Biochemist: Which surface does this antibody Fv cover on its target, a plant autophagy-related protein?

Target: MSSFKNEFSYEERLEESRDIIAKYPDRVPVIAERYSKTDLPEMEKKKFLVPRDMSVGQFIHILSIRLHLTPGKALFVFVENTLPQTASLMDTVYESFKDEDGFLYMSYSSEKTFGYADIQIHGH

Starting Fv: VH: QVQLVQSGAEVKKPGASVKVSCKASGYNFLDYWMNWVRQAPGQGLEWMGDIHGRSGRTQYDKKFQGRVTMTRDTSISTAYMELSRLRSDDTAVYYCARIVPGSSNKDKDTVWGQGTTVTVSS VL: DIQMTQSPSFLSASVGDRVTITCRASQGIFKYLAWYQQKPEKAPKRLIYAASNLESGVPSRFSGSGSGTEFTLTISSLQPEDFATYYCQQSFEEVLTFGQGTKLEIK

Folding the sequences together gives this model.
Amino acid sequence: MSSFKNEFSYEERLEESRDIIAKYPDRVPVIAERYSKTDLPEMEKKKFLVPRDMSVGQFIHILSIRLHLTPGKALFVFVENTLPQTASLMDTVYESFKDEDGFLYMSYSSEKTFGYADIQIHGH
Amino acid sequence: QVQLVQSGAEVKKPGASVKVSCKASGYNFLDYWMNWVRQAPGQGLEWMGDIHGRSGRTQYDKKFQGRVTMTRDTSISTAYMELSRLRSDDTAVYYCARIVPGSSNKDKDTVWGQGTTVTVSS
Amino acid sequence: DIQMTQSPSFLSASVGDRVTITCRASQGIFKYLAWYQQKPEKAPKRLIYAASNLESGVPSRFSGSGSGTEFTLTISSLQPEDFATYYCQQSFEEVLTFGQGTKLEIK
């Protein structure tokens, strides 16, 4: 379970996501958390209001800057152990994978393979 | 007409608290966030936090976390900002404002209160 | 918090001049940048939202541009009523932040 889900009850998260969407109809609420087995640092802020018309690739770029990554350092962002296409809009990813609490949960890692539990989209 | 009317000026001693009110009219108070912004003499604007009219959910700038409390009374469409453990550098004009991010529809324009001067002196 | 840095802090110009004020964000804020005008002893007034969109009733001599981390406010032909302090403000995150301000004086 994500640390955000551990910190807040379902009712609190649902109310918050509904408030966010009402306030920012052109954005989606995203929780981006560090994959436990990565060498990447943990971000202080994990909640993002991501523009619906932003690509996954643009969002990854925002995260790389927030993480202070050197140029060329790999950064991958996963949803339910799936790598969304970098050209996909965040709106499409959100509507496909949002949690029942209204947040989209994503994990970030320095490795393209999120362990072998992720094998249905990554052949070796 | 959308209007925000704030409570009157306050003079406080260090260590005290102040509570500023902001009464809204001319729009549905429940549908918007009320923002609080302060400005010390000769200084710039400093966002303190906001509160959602319906839910009462708050967001605070980390500078004020632990000292500021924002509340509202939906029955009278009024928002409140309370700042505790006052210091002389809390002397400022305190504004309430309805700020609607990313919108300029004239029914949803930004609206500011007249400001409330809070003076903290020993 | 996202820090917003304006430049210059002070600007003196003549009526009719073209003036440019810049705002830099400490991290990318996409297009979510607003410009405010504040005259002495008055509440601020929003001029521009989403980097480049003019509020209704704002004269067309005002324009905004930029995205990401670098933004500009331009007044194409300065008028006497434009004497004011100007602030940029990001709304990319839930915690809003203002730049430190640019005081524009008319020579």

Structural biologist: It covers a helix bearing E15, E16, D19 and K23, the adjoining Y24 to R27 stretch, a hydrophobic patch of L49, P51 and M54, and the basic K45, K47 and R66. Binder residues are labelled heavy or light, target residues go unlabelled, and numbering is sequential along each chain. However plausible, all these structures and binding effects are predictions, not measurements.

Biochemist: In the first trial, does light Y32→D/S91→W do anything to binding?

Structural biologist: Yes, it is predicted to weaken it greatly. Originally, light Y32 hydrogen-bonds to D26 and rests against R27 and P51, while light S91 makes a backbone hydrogen bond with R27. The variant cannot be placed reliably. Aspartate may repel D26, or tryptophan may crowd the site. The starting design remains the incumbent, the best so far, on which the next trial builds.

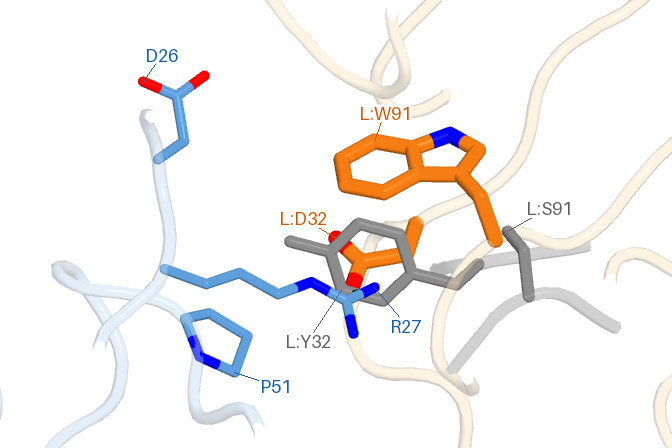
Light Y32→D/S91→W beside D26, R27 and P51, with old side chains gray, new ones orange and target residues blue. In every panel, a dashed line is a polar contact in that particular model; the discussion ignores those that don't recur across predictions.

Biochemist: Is it true, as my colleague thinks, that heavy P101→F/light F30→W binds more poorly than the incumbent?

Structural biologist: No, it is predicted to bind more strongly, and both swaps carry forward. Heavy F101 touches K23 and Y24, as proline did. Light W30 keeps the contacts with P51 and M54, reaches Q58 and hydrogen-bonds to D53. Its larger ring and NH donor offer the likelier explanation, though neither swap is isolated.

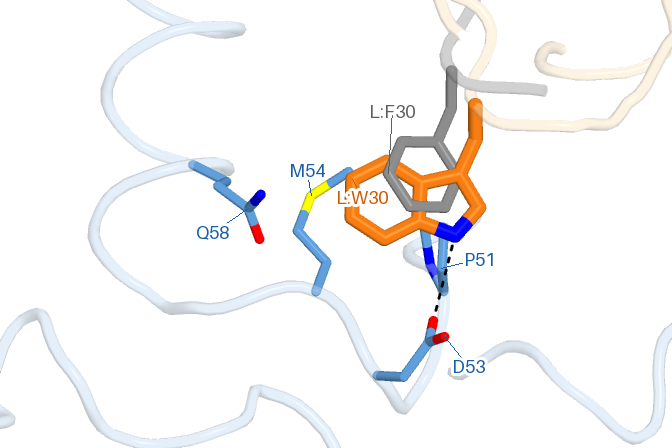
Light F30→W with P51, D53, M54 and Q58.

Biochemist: Is light Q27→M/Y32→H a neutral change?

Structural biologist: No, it is modelled as very detrimental. Light M27 lies against R66 without glutamine's hydrogen bond. Light H32 hydrogen-bonds to R27 but gives up D26 and P51, perhaps because histidine lacks tyrosine's reach.

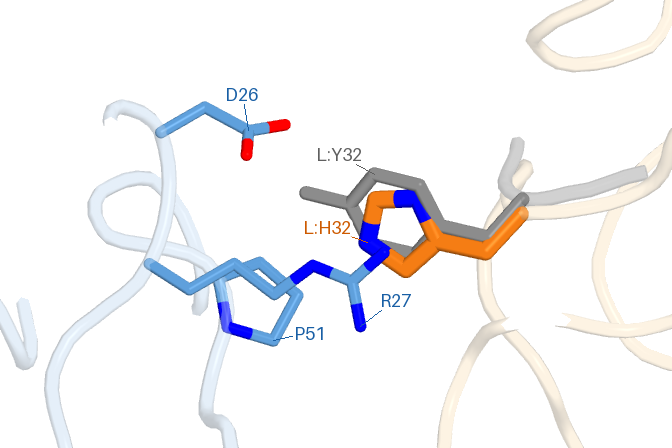
Light Y32→H with D26, R27 and P51.

Biochemist: Can you tell me whether light Y32→F/E94→D improves or worsens binding?

Structural biologist: It worsens predicted binding sharply. Light F32 retains R27 and P51 but has no hydroxyl for D26. Light E94 forms a salt bridge with K47 and leans on L49, whereas the shorter aspartate loses the bridge and only grazes K23, Y24 and L49. The Fv shifts, gaining heavy-chain contacts while shedding light-chain ones, including the bridge from light E93 to K45. Even conservative swaps can apparently upset polar contacts.

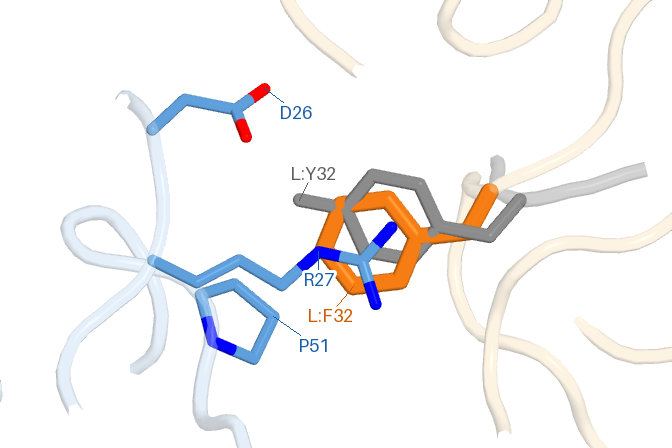
Light Y32→F with D26, R27 and P51.

Biochemist: Does heavy S103→F/light S91→D affect binding at all?

Structural biologist: Yes, it strengthens computed binding, making this the incumbent. Heavy 103 has no lasting target contact before or after. Light D91 keeps the backbone hydrogen bond with R27 and adds a salt bridge to it. That charge pairing plausibly helps, although the heavy swap may contribute.

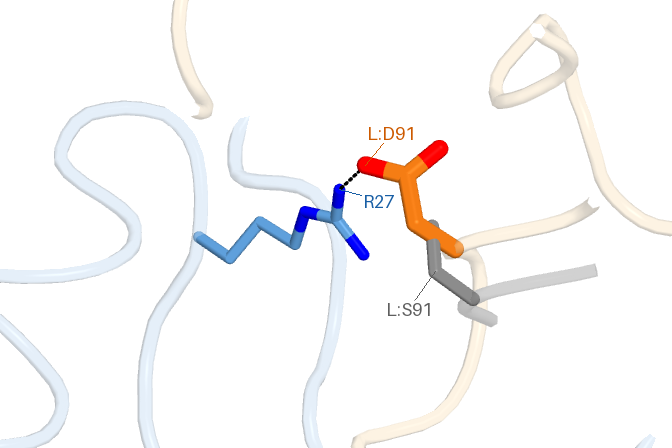
Light S91→D with R27.

Biochemist: Does heavy S55→H with light W30→K/K31→A/E94→F bind more poorly, as my colleague thinks?

Structural biologist: Yes, far more poorly in the prediction, with no trustworthy arrangement. In the incumbent, heavy S55 touches E15 and hydrogen-bonds to D19, light W30 covers the patch around P51, and light E94 pairs with K47. Light K31 has no steady partner. Removing both the broad ring and the acid could explain the drop.

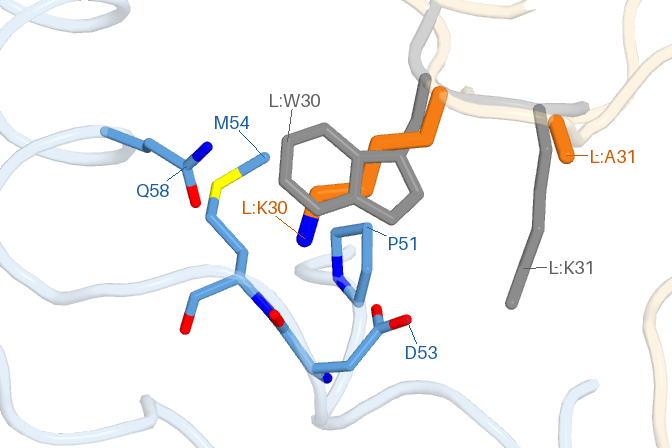
Light W30→K/K31→A, overlaid on the incumbent's pose, with P51, D53, M54 and Q58.

Biochemist: Is heavy W33→R/F101→R with light Y32→M/E94→P neutral for binding?

Structural biologist: No, it is expected to be highly detrimental, and its placement is uncertain. Both heavy-chain rings lie against K23 in the incumbent, so arginines there may be repelled. The light swaps also remove the groups that bond to D26 and K47.

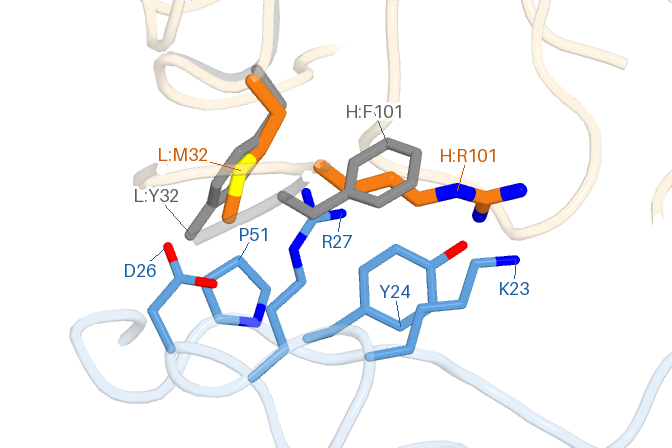
Light Y32→M/heavy F101→R, overlaid on the incumbent's pose, with K23, Y24, D26, R27 and P51.

Biochemist: Does light Y32→L/D91→S improve or worsen things?

Structural biologist: It worsens modelled binding greatly. Light L32 keeps only P51, losing D26 and R27. Light S91 still hydrogen-bonds to R27 but cannot form the salt bridge. Together they seem to loosen the hold on that arginine.

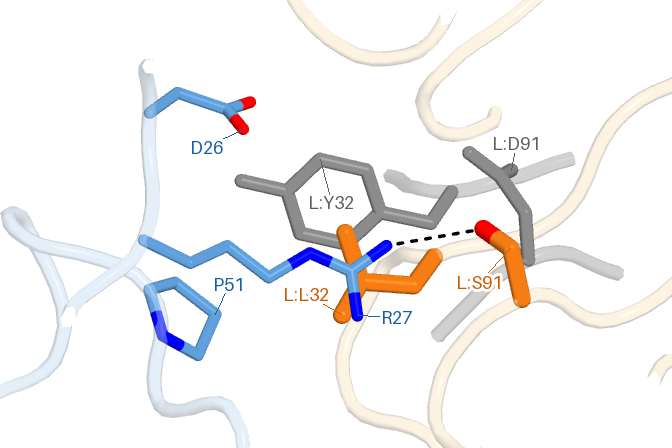
Light Y32→L/D91→S with D26, R27 and P51.

Biochemist: Does heavy W33→S/H52→G/S55→K/F101→P do anything to binding?

Structural biologist: Yes, it is predicted to strengthen it, and all four swaps enter the incumbent. Heavy S33 hydrogen-bonds to K23, where tryptophan simply packed. Heavy G52 and K55 give up contacts with D19, though the lysine still touches E15. Heavy P101, now restored, keeps K23 and Y24.

Elsewhere, heavy R54 gains a salt bridge to E15, heavy N105 meets P25, and light Q27 hydrogen-bonds to R66. Light W30 loses its bond to D53, and light D91 its bridge to R27. Less bulk and more positive charge may suit the acidic helix, but no single swap can take the credit.

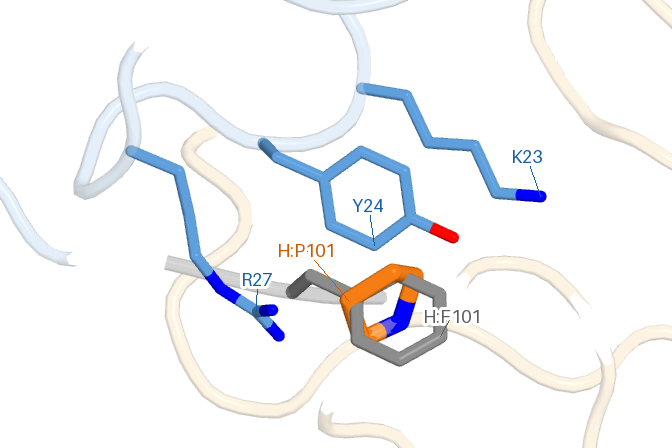
Heavy F101→P with K23, Y24 and R27.

Biochemist: My colleague expects poorer binding from heavy R57→H/P101→I with light Y32→Q/E94→W. What is your opinion?

Structural biologist: The prediction agrees, by a wide margin, and yields no dependable pose. Heavy R57 normally bridges to D19 and lies against E16, a role that a shorter, mostly neutral histidine would struggle to fill. The other swaps alter partners of K23, D26 and K47, so the cause stays open.

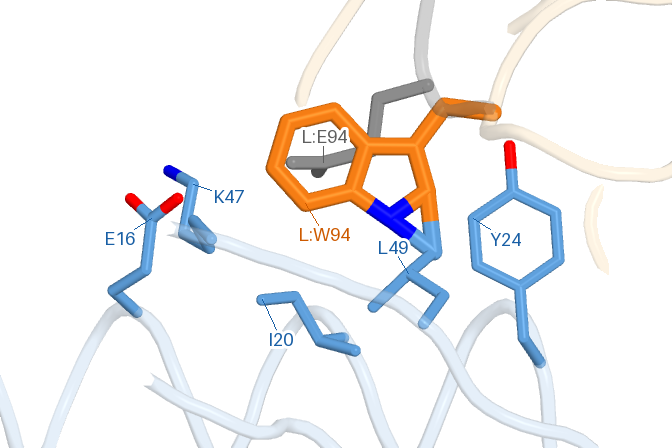
Light E94→W with E16, I20, Y24, K47 and L49.

Biochemist: Is heavy N105→R/light E94→P neutral?

Structural biologist: No, it is computed to be detrimental. Heavy R105 loses asparagine's contact with P25, and light P94 keeps L49 but cannot pair with K47. The bond from light W30 to D53 and the bridge from light D91 to R27 return, apparently without compensating. Light E94 may be worth having despite sitting near the like-charged E16.

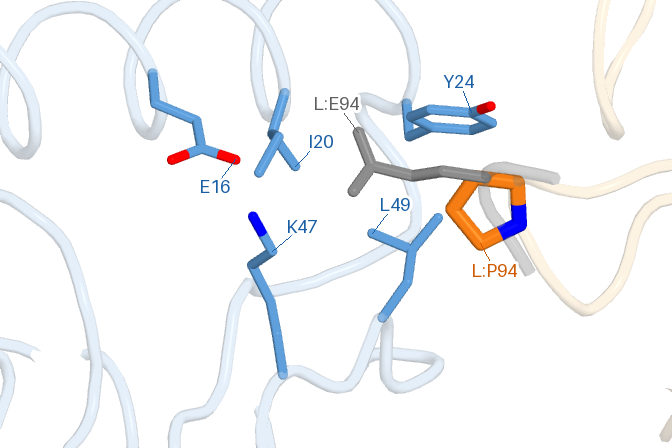
Light E94→P with E16, I20, Y24, K47 and L49.

Biochemist: Does heavy R57→Y/F103→R improve or worsen binding?

Structural biologist: It is predicted to worsen it greatly. Heavy Y57 merely brushes E12, E15 and D19, without arginine's salt bridge. Heavy F103 rests on D26 in this incumbent, whereas heavy R103 finds no stable partner. Heavy N105 also leaves P25. Losing a positive charge beside the acidic helix probably contributes.

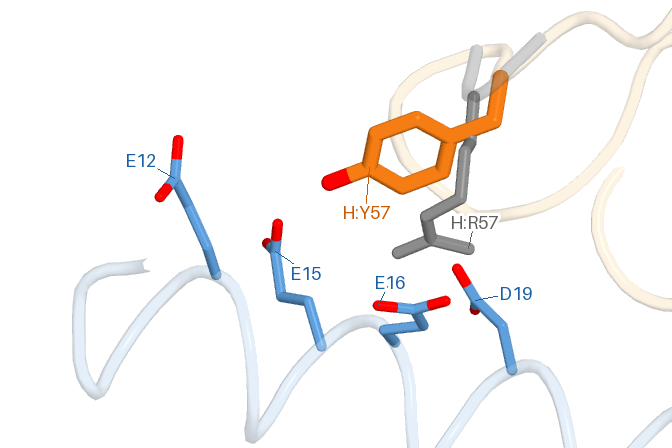
Heavy R57→Y with E12, E15, E16 and D19.

Biochemist: Does heavy R57→K/P101→Q/F103→E with light F92→E have any effect?

Structural biologist: Yes, modelled binding is much weaker, and the new contacts cannot be trusted. Glutamates replace rings that lay against D26 and P51, risking repulsion at the former and a buried charge at the latter. Heavy K57 keeps the charge that paired with D19, though perhaps not the geometry, and heavy Q101 lacks proline's rigidity beside K23 and Y24.

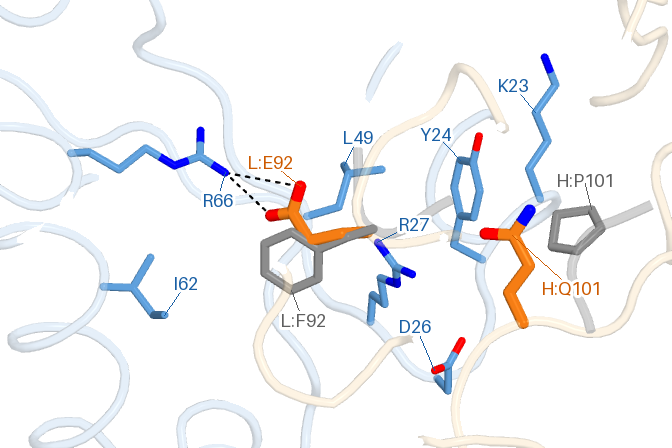
Light F92→E/heavy P101→Q with K23, Y24, D26, R27, L49, I62 and R66.

Biochemist: Is my colleague right that light W30→F/Y32→L binds more poorly than the incumbent?

Structural biologist: Yes, its predicted binding is far poorer. Light F30 preserves tryptophan's contacts with P51, M54 and Q58, while light L32 again loses D26 and R27. That points toward the tyrosine swap, although heavy-chain contacts with E15 and P25 also go.

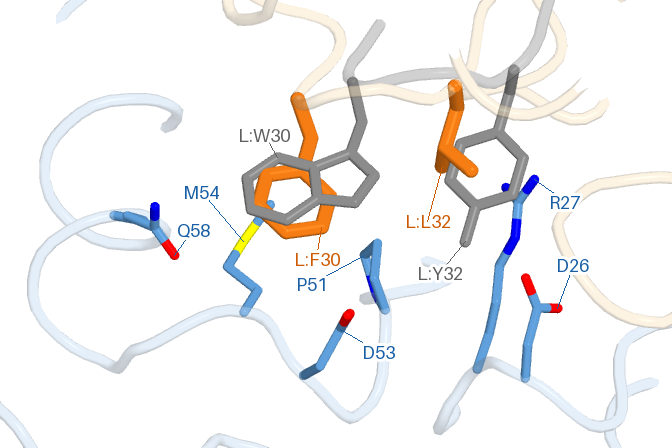
Light W30→F/Y32→L with D26, R27, P51, D53, M54 and Q58.

Biochemist: Is light Y32→N/E94→M neutral as far as binding goes?

Structural biologist: No, the computed effect is severely detrimental, with no convincing placement. Asparagine is probably too short to span D26, R27 and P51 as tyrosine does. Methionine might still touch L49, but lacks glutamate's charge for K47.

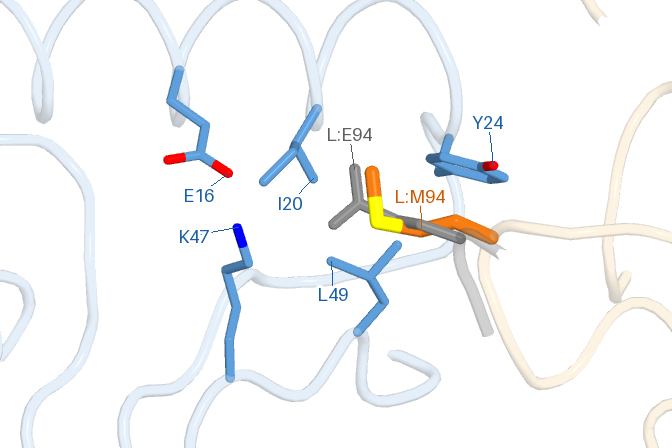
Light E94→M with E16, I20, Y24, K47 and L49.

Biochemist: Does heavy G53→K/R54→K/R57→Y with light D91→R improve or worsen binding?

Structural biologist: It worsens expected binding greatly and leaves the pose unresolved. Heavy G53 only skims D19, so lysine might not fit there. The heavy-chain arginines bridging to E15 and D19 are both replaced, and light R91 may repel R27, that position's hydrogen-bond partner.

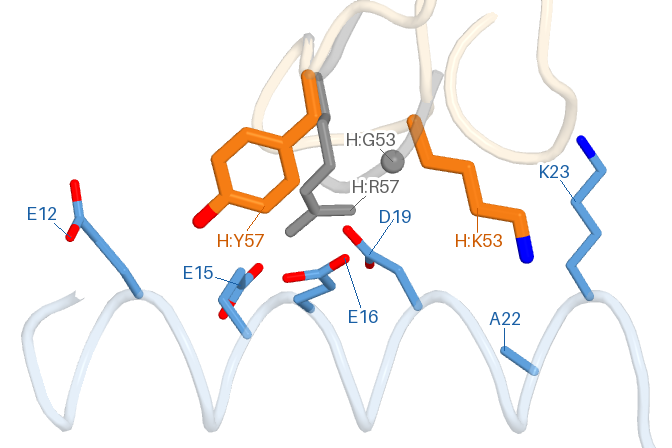
Heavy R57→Y/G53→K, overlaid on the incumbent's pose, with E12, E15, E16, D19, A22 and K23.

Biochemist: Which design comes out best overall?

Structural biologist: The one carrying heavy W33→S/H52→G/S55→K/S103→F and light F30→W/S91→D. It is predicted to bind far better than the start, with a confidently modelled interface.

Final Fv: VH: QVQLVQSGAEVKKPGASVKVSCKASGYNFLDYSMNWVRQAPGQGLEWMGDIGGRKGRTQYDKKFQGRVTMTRDTSISTAYMELSRLRSDDTAVYYCARIVPGFSNKDKDTVWGQGTTVTVSS VL: DIQMTQSPSFLSASVGDRVTITCRASQGIWKYLAWYQQKPEKAPKRLIYAASNLESGVPSRFSGSGSGTEFTLTISSLQPEDFATYYCQQDFEEVLTFGQGTKLEIK

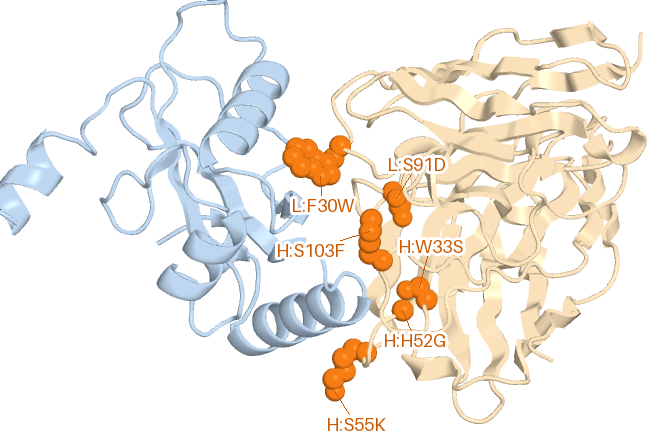
The final complex, with the target pale blue, the binder pale orange and side chains that differ from the start as orange spheres.

Biochemist: So what does this target want from a binder?

Structural biologist: Along the helix, the predictions favor arginines at heavy 54 and 57 for E15 and D19, with small, polar heavy S33 and acidic heavy D50 for K23. Around P51, they favor aromatic rings at light 30, 32 and 92, especially light Y32, whose hydroxyl reaches D26. Every variant replacing that tyrosine fares far worse, though always alongside other swaps.

They also favor glutamates at light 93 and 94 for K45, R66 and K47, and, more tentatively, aspartate at light 91 beside R27. They discourage shortening or neutralizing light E94, trading interface rings for charged side chains, and placing positive charges against K23 or R27.